Designing a minibinder for a polyketide synthase O-methyltransferase

How do you cover a greasy patch of protein when charged residues sit right beside it? Aromatic and aliphatic side chains favor burial, while acids and bases need either water or a polar partner. That is the problem posed by our site on the polyketide synthase O-methyltransferase from Granulibacter bethesdensis.

Here is the target: MNADIPRPIRPVLCGIPETTLWTLHDRAAEAARPDGILHDPHAIRMRNALMIDWIARFGAADGSFAGRSRAIDTLLTDWLSRHPDGMVISIGEGLETQSRRVDNGTCTWLSVDLPEVIALRRQMLPDTERFRSLGVDALDTGWLEAIDPSRPCLFLMQGLLMYFPPNRVAPLLRHMTKRFPASMLIFDTVPVWFATLTAHGLHKTPLFTVPRMRWGIDRDRIGPTLACWSLSRPLHLIPYGAVRGRSWMASLALSPQNRLISSQGRRFSRDRLPVIVTLPPA

And here is the starting minibinder, 90 residues long: MEEVLDESEDGNKKLVKRRISEDITRVDLSKDGEIVASIIINLEEKLELDIYFYKDGETEQWRVDSGKEYLEELKDASIMFGPYRMFFFY

Structure prediction before any mutation:
Amino acid sequence: MNADIPRPIRPVLCGIPETTLWTLHDRAAEAARPDGILHDPHAIRMRNALMIDWIARFGAADGSFAGRSRAIDTLLTDWLSRHPDGMVISIGEGLETQSRRVDNGTCTWLSVDLPEVIALRRQMLPDTERFRSLGVDALDTGWLEAIDPSRPCLFLMQGLLMYFPPNRVAPLLRHMTKRFPASMLIFDTVPVWFATLTAHGLHKTPLFTVPRMRWGIDRDRIGPTLACWSLSRPLHLIPYGAVRGRSWMASLALSPQNRLISSQGRRFSRDRLPVIVTLPPA
Amino acid sequence: MEEVLDESEDGNKKLVKRRISEDITRVDLSKDGEIVASIIINLEEKLELDIYFYKDGETEQWRVDSGKEYLEELKDASIMFGPYRMFFFY
Repeated sequence: MNADIPRPIRPVLCGIPETTLWTLHDRAAEAARPDGILHDPHAIRMRNALMIDWIARFGAADGSFAGRSRAIDTLLTDWLSRHPDGMVISIGEGLETQSRRVDNGTCTWLSVDLPEVIALRRQMLPDTERFRSLGVDALDTGWLEAIDPSRPCLFLMQGLLMYFPPNRVAPLLRHMTKRFPASMLIFDTVPVWFATLTAHGLHKTPLFTVPRMRWGIDRDRIGPTLACWSLSRPLHLIPYGAVRGRSWMASLALSPQNRLISSQGRRFSRDRLPVIVTLPPA
Repeated sequence: MEEVLDESEDGNKKLVKRRISEDITRVDLSKDGEIVASIIINLEEKLELDIYFYKDGETEQWRVDSGKEYLEELKDASIMFGPYRMFFFY
């Protein structure tokens, strides 16, 4: 008789890779709530398998990463409805379990991250025929040569690009759009103010400092910046999904013209919030 | 002295700065008369920013330590944090 007893796993992840534990904590805690916005038994099992004092390390889960995941799940489900056997390439995926939330029975999925992250991922979510993984440095773009540019592809860079300076982000995006002209690209951004906090050592708890985010960008600068990088794709900005709340930012921070009345009035515009960016094919 | 930094049109959400001492300033975000986030700016030795969020009787604290020369940059950045979390939680 073979009984699978979950082994306690004590991962050794540092720096940027450690953030996947932070985001797993948030998604799993949200998925475990009766009123939660995610249905994700895989995230719950992963969190339970890892020997981490989650509250001491990351504090209380706040649902923000679950809200991002839900918004991206909607975009993926829509794309897969139009490309039922399409390929999703999730770069910097970490311990995200999105493939299982959006699975349609016919898609293929490639999880790309550093070798140590993929090794940890495989212990808790093994590869299958349609769900594969690849341990590489994603910004070293040679691995893209193995992907057929003529098939329907979606490149997802969730929680990734903000950790790299613009001079590393620009060539990656140019290479992907040039080699895969029919692809859909999805990534997210953080605003300048949040990146500024991380540049000075933003402590979430005494045990966890948010890694420096080297690329903060406000929403009204995304279009001009991509144009400066010679990216000629259509651009759409998608807000994060709500988590048990509602947006009151418009009533606190904004006039109908996206302006504030006080001398500090530009502080609270929608341009200064995180956002999901989609770049469909031209 | 108390300074209102921003206020919603209906008056139910306010951002208020208060001088606590020569070296300590507090900025509070309130909703419906209840403080939901606070920033404590402490300049006694260096720049220490404590950012507090209050929900359902629980308190969460984030912290930045830096040099005093970064006061305006970090003050402005930290003041955004309250509204950011309200967008994703409430």

The binder's helix lays A77, M80, F81 and Y84 around target W193, and its R85 forms a salt bridge with target D62. On the binder's sixth strand, R63 makes a backbone hydrogen bond to target H203, while E60 pairs with target K204.

All the structures we will look at are models, and every effect on binding is a computed estimate that no experiment has tested. Each trial makes a few swaps in the best design so far, which I call the parent sequence.

1. We begin with L29T, M80G, R85H and F89W, and the result is a large predicted loss. In the parent sequence, M80 rests against target W193, F268 and R272, while R85 and F89 meet target D62. Glycine removes the methionine side chain and tends to loosen a helix, and histidine, mostly neutral, is a poor salt-bridge partner. Either could matter, but the model cannot place this variant reliably, so we have no new contacts to inspect.

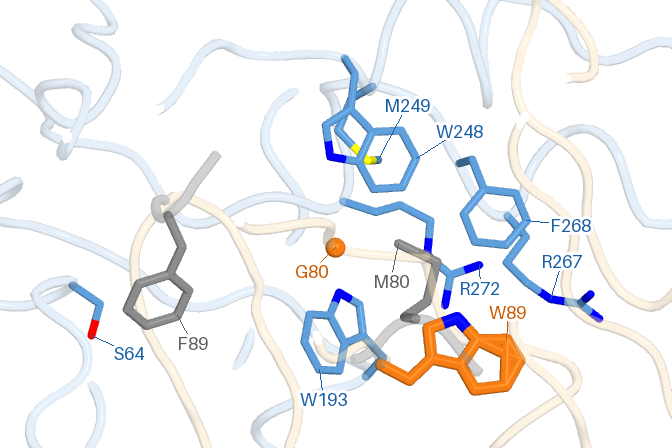
Binder swaps F89W and M80G are overlaid on the parent pose, with old side chains gray, new ones orange, and target residues including W193, W248 and F268 blue. In every panel, a dashed line is a polar contact in that particular model; only those that persist from model to model count as bonds in the text.

2. With I79Y and Y90N, computed binding goes down sharply. Binder I79 only grazes target F268, and binder Y90 only brushes target R246 and W248. Such faint contacts do not explain the drop, and the variant has no trustworthy pose.

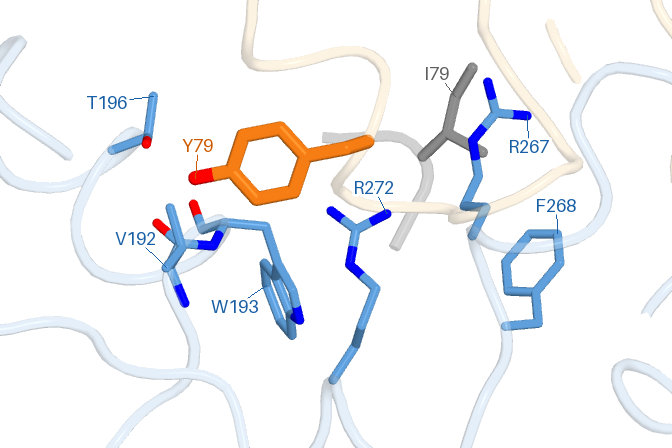
Binder I79Y is overlaid on the parent pose near target W193, F268 and R272.

3. Next come E60L, Y70K, F81M and F89W, which are predicted to impair binding severely. Leucine cannot keep the salt bridge to target K204, and the binder gives up aromatic rings against target H200 and the patch of target W193, F194 and L197. These are plausible costs, but I cannot separate them, and the new arrangement is uncertain.

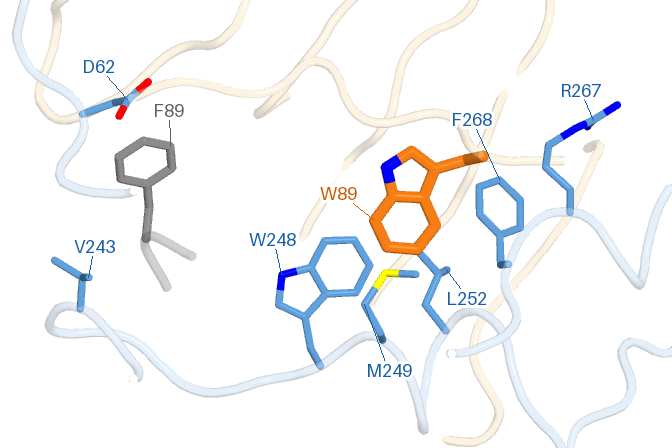
Binder F89W is drawn on the parent pose with target D62, W248 and M249.

4. The pair D6R and Y84V comes out far behind in the prediction. Binder D6 lies against target F268, and binder Y84 reaches target W193, L273 and P274. Valine is much shorter than tyrosine and less comfortable in a helix, though the charge reversal at position 6 may also contribute. No dependable pose emerges to settle it.

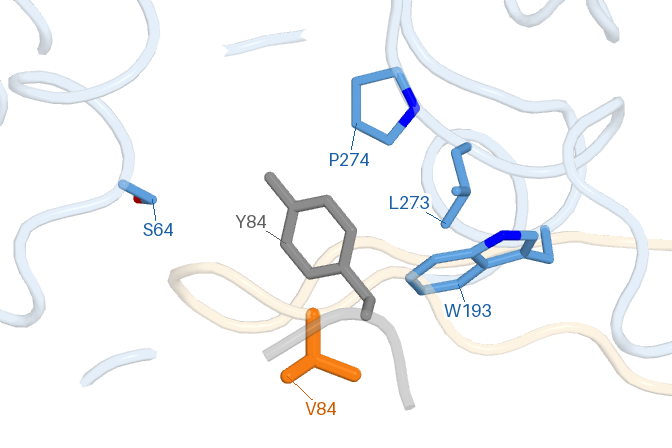
Binder Y84V is superimposed on the parent pose among target W193, L273 and P274.

5. Now take D6F, M80K, P83A and F88S: this variant is far less likely to bind, by the model. Binder D6, M80 and P83 all touch target F268, whereas binder F88 hardly reaches the target. Remaking the surroundings of that target ring, with a charge in place of methionine, may be too disruptive, although where the new side chains settle is unclear.

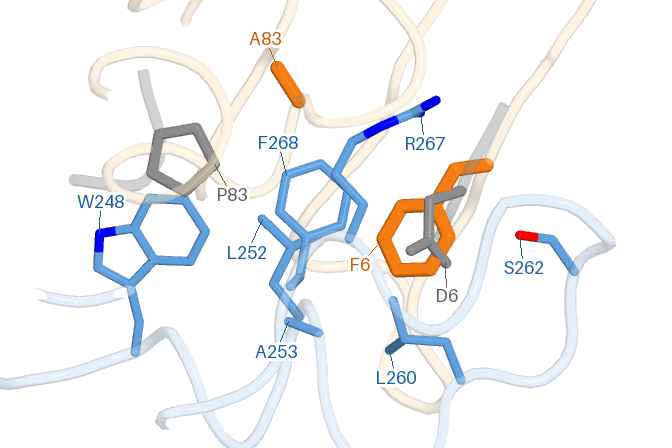
Binder D6F and P83A appear on the parent pose beside target L252, L260 and F268.

6. Swapping in S66D and I79M brings a large predicted loss. Binder S66 hydrogen-bonds to target H200, while binder I79 merely skims target F268. Aspartate adds a charge and lacks serine's donor hydroxyl, which might upset the histidine contact. Without a credible pose, that stays a guess.

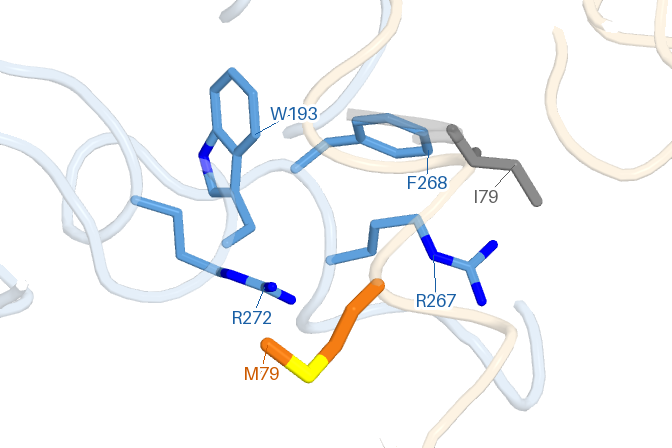
Binder I79M is laid onto the parent pose near target W193, F268 and R272.

7. For K13M and E60S, computed binding falls steeply. Binder position 13 has no lasting target contact before or after. Serine at 60 removes a negative charge near target D62, but also surrenders the salt bridge to target K204. The binder shifts: its R85 loses the bridge to target D62, its F81 leaves target F194, and its Y84 leaves target W193. Those losses may outweigh any relief from repulsion. The starting design is still our parent sequence.

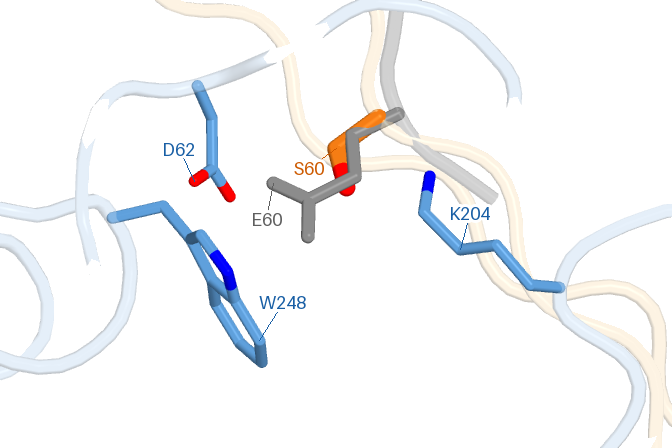
Binder E60S is shown with target D62, K204 and W248, the old binder overlaid on the new pose.

8. Together, K55L and P83I are predicted to improve binding. Binder K55 has no steady partner, but leucine there reaches target R246 and M249. Isoleucine at 83 keeps proline's contact with target F268 and adds target L260. As the pose moves, binder D6 gains target L252 and N258, and binder L29 gains target M249, while the salt bridge to target K204 and the hydrogen bond to target H200 disappear. Added nonpolar packing, perhaps with a more regular helix, seems to cover that cost. Both swaps enter the parent sequence, with the credit undivided.

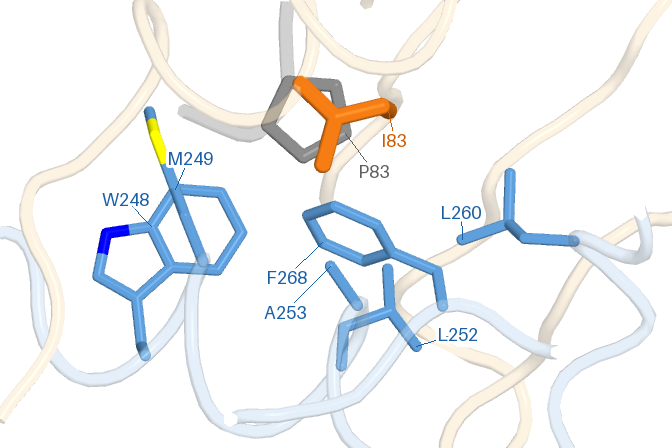
Binder P83I is shown with target L252, L260 and F268.

9. We turn to L15R, R63I, L74Y and R85Q, and the design comes out far behind in the prediction. Arginine puts a charge where binder L15 meets target L260, and glutamine cancels the charge that pairs with target D62. Binder R63 and L74 also lean on target H203 and H200, respectively. Any of these changes could contribute, and the model finds no convincing placement.

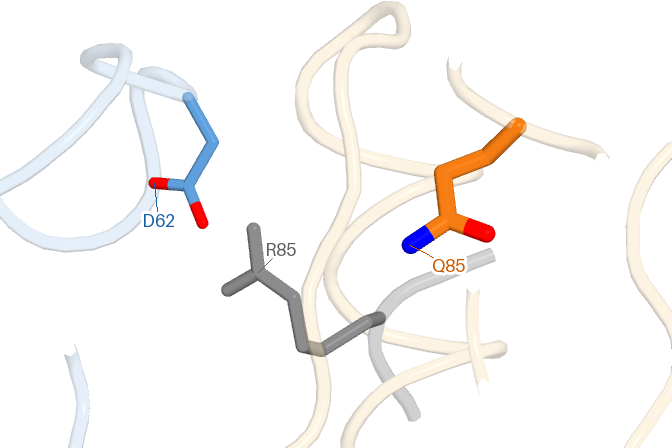
Binder R85Q is overlaid on the parent pose beside target D62.

10. With K13E and M80S, the binder is less likely to bind, by the model. Position 13 touches target W248 as either lysine or glutamate. Binder M80 spans target W193, S262, F268 and R272, whereas serine keeps only W193. Losing that reach with no new bond from serine may be the cost, but the charge reversal and a shift in pose cloud the picture. Neither swap is kept from this trial.

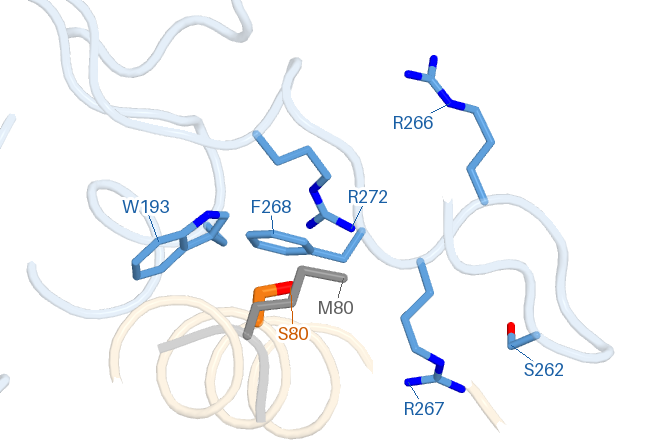
Binder M80S is shown among target W193, S262, F268 and R272.

11. The set D6Y, R63S, F81M and F88Q gives a predicted loss. Tyrosine at binder position 6 gains target W248 but drops target N258 and a hydrogen bond to target S255. Serine at 63 retains the backbone bond to target H203 without arginine's packing. Methionine at 81 trades target F194 for L202, and position 88 stays against target S64. The pose also moves, so no single swap can take the blame.

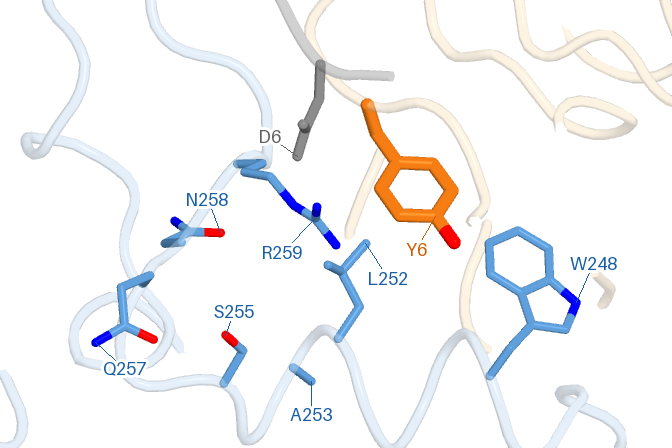
Binder D6Y is shown near target W248, L252, S255 and N258.

12. With K13E, I24V, L49I and F87I, computed binding goes up. Binder F87 lies on target M249, A250 and A253, while isoleucine instead meets target L252 and F268. Binder position 13 lets go of target W248, and strand positions 24 and 49 make no steady contact either way. In the shifted pose, binder E60 regains its bridge to target K204, binder S66 its hydrogen bond to target H200, and binder D6 moves onto target I261. Perhaps the smaller side chain at 87 lets the binder seat better, though nothing isolates it. All four swaps join the parent sequence.

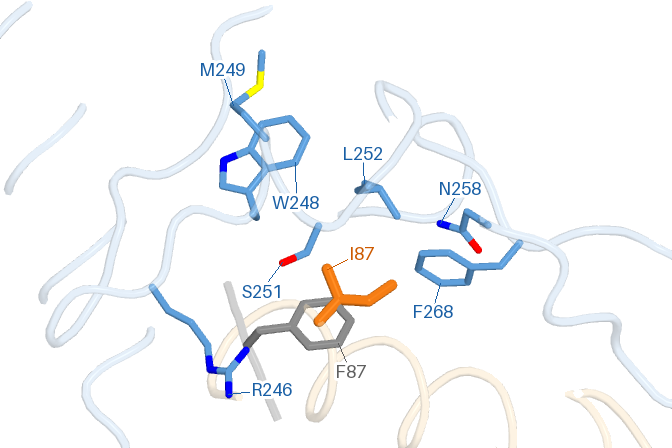
Binder F87I is shown with target M249, L252 and F268.

13. Combining Y70D and M80S leaves predicted binding about the same. Aspartate at 70 still touches target H200. This time serine at 80 keeps both target W193 and F268 and hydrogen-bonds to target R272, which may explain the contrast with trial 10. The parent sequence stays as it is.

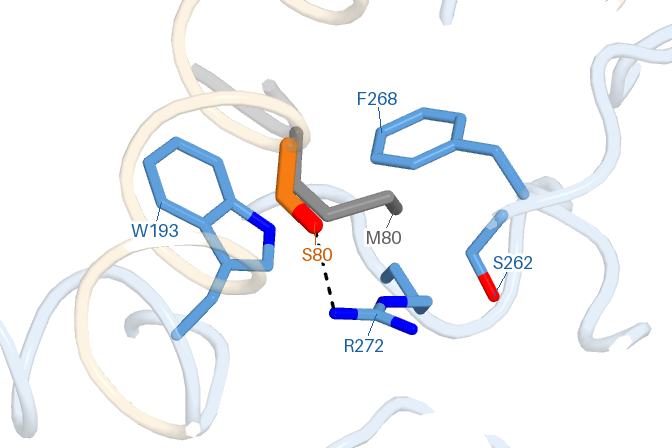
Binder M80S appears beside target W193, F268 and R272.

14. The swaps D65E and Y70D come out roughly level in the prediction. Either acid at binder position 65 only grazes target H200. Binder position 70 remains against that histidine, although binder S66 loses its packing there. The tyrosine ring therefore looks dispensable in this background, but neither swap is carried forward.

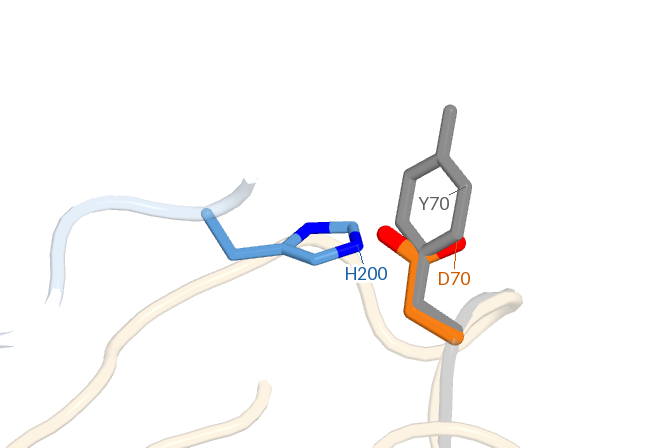
Binder Y70D is shown with target H200.

The best design overall is the one from trial 12. It carries K13E, I24V, L49I, K55L, P83I and F87I, and represents a large predicted gain over the start.

Here is its sequence: MEEVLDESEDGNEKLVKRRISEDVTRVDLSKDGEIVASIIINLEEKLEIDIYFYLDGETEQWRVDSGKEYLEELKDASIMFGIYRMIFFY

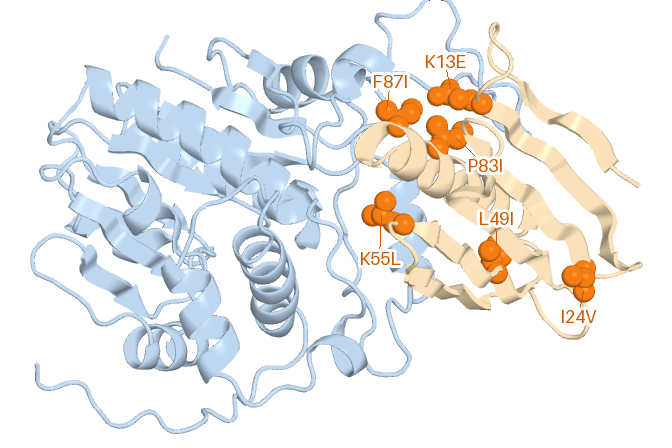
The whole final complex shows the target in pale blue and the binder in pale orange, with side chains that differ from the start as orange spheres.

So what does this target want? The predictions favor a hydrophobic helix face, with small A77 and aromatic F81 and Y84 around target W193, and branched aliphatic I83 and I87 against the patch formed by target L252, L260 and F268. Methionine suits binder position 80, though serine appears tolerable when it can hydrogen-bond to target R272.

Around that core, they favor matched polar partners: binder E60 with target K204, binder R85 with target D62, and binder D76 with target R266 and R272. Along the sixth strand, binder W62 covers target W22 and L202, the backbone at 63 bonds to target H203, and binder S66 bonds to target H200.

They disfavor combinations that strip the charge from binder positions 60 or 85, remove the rings at 81 or 84, or put a positive charge at 15 or 80, beside nonpolar target residues. Because the swaps always come in groups, each of these preferences remains an inference.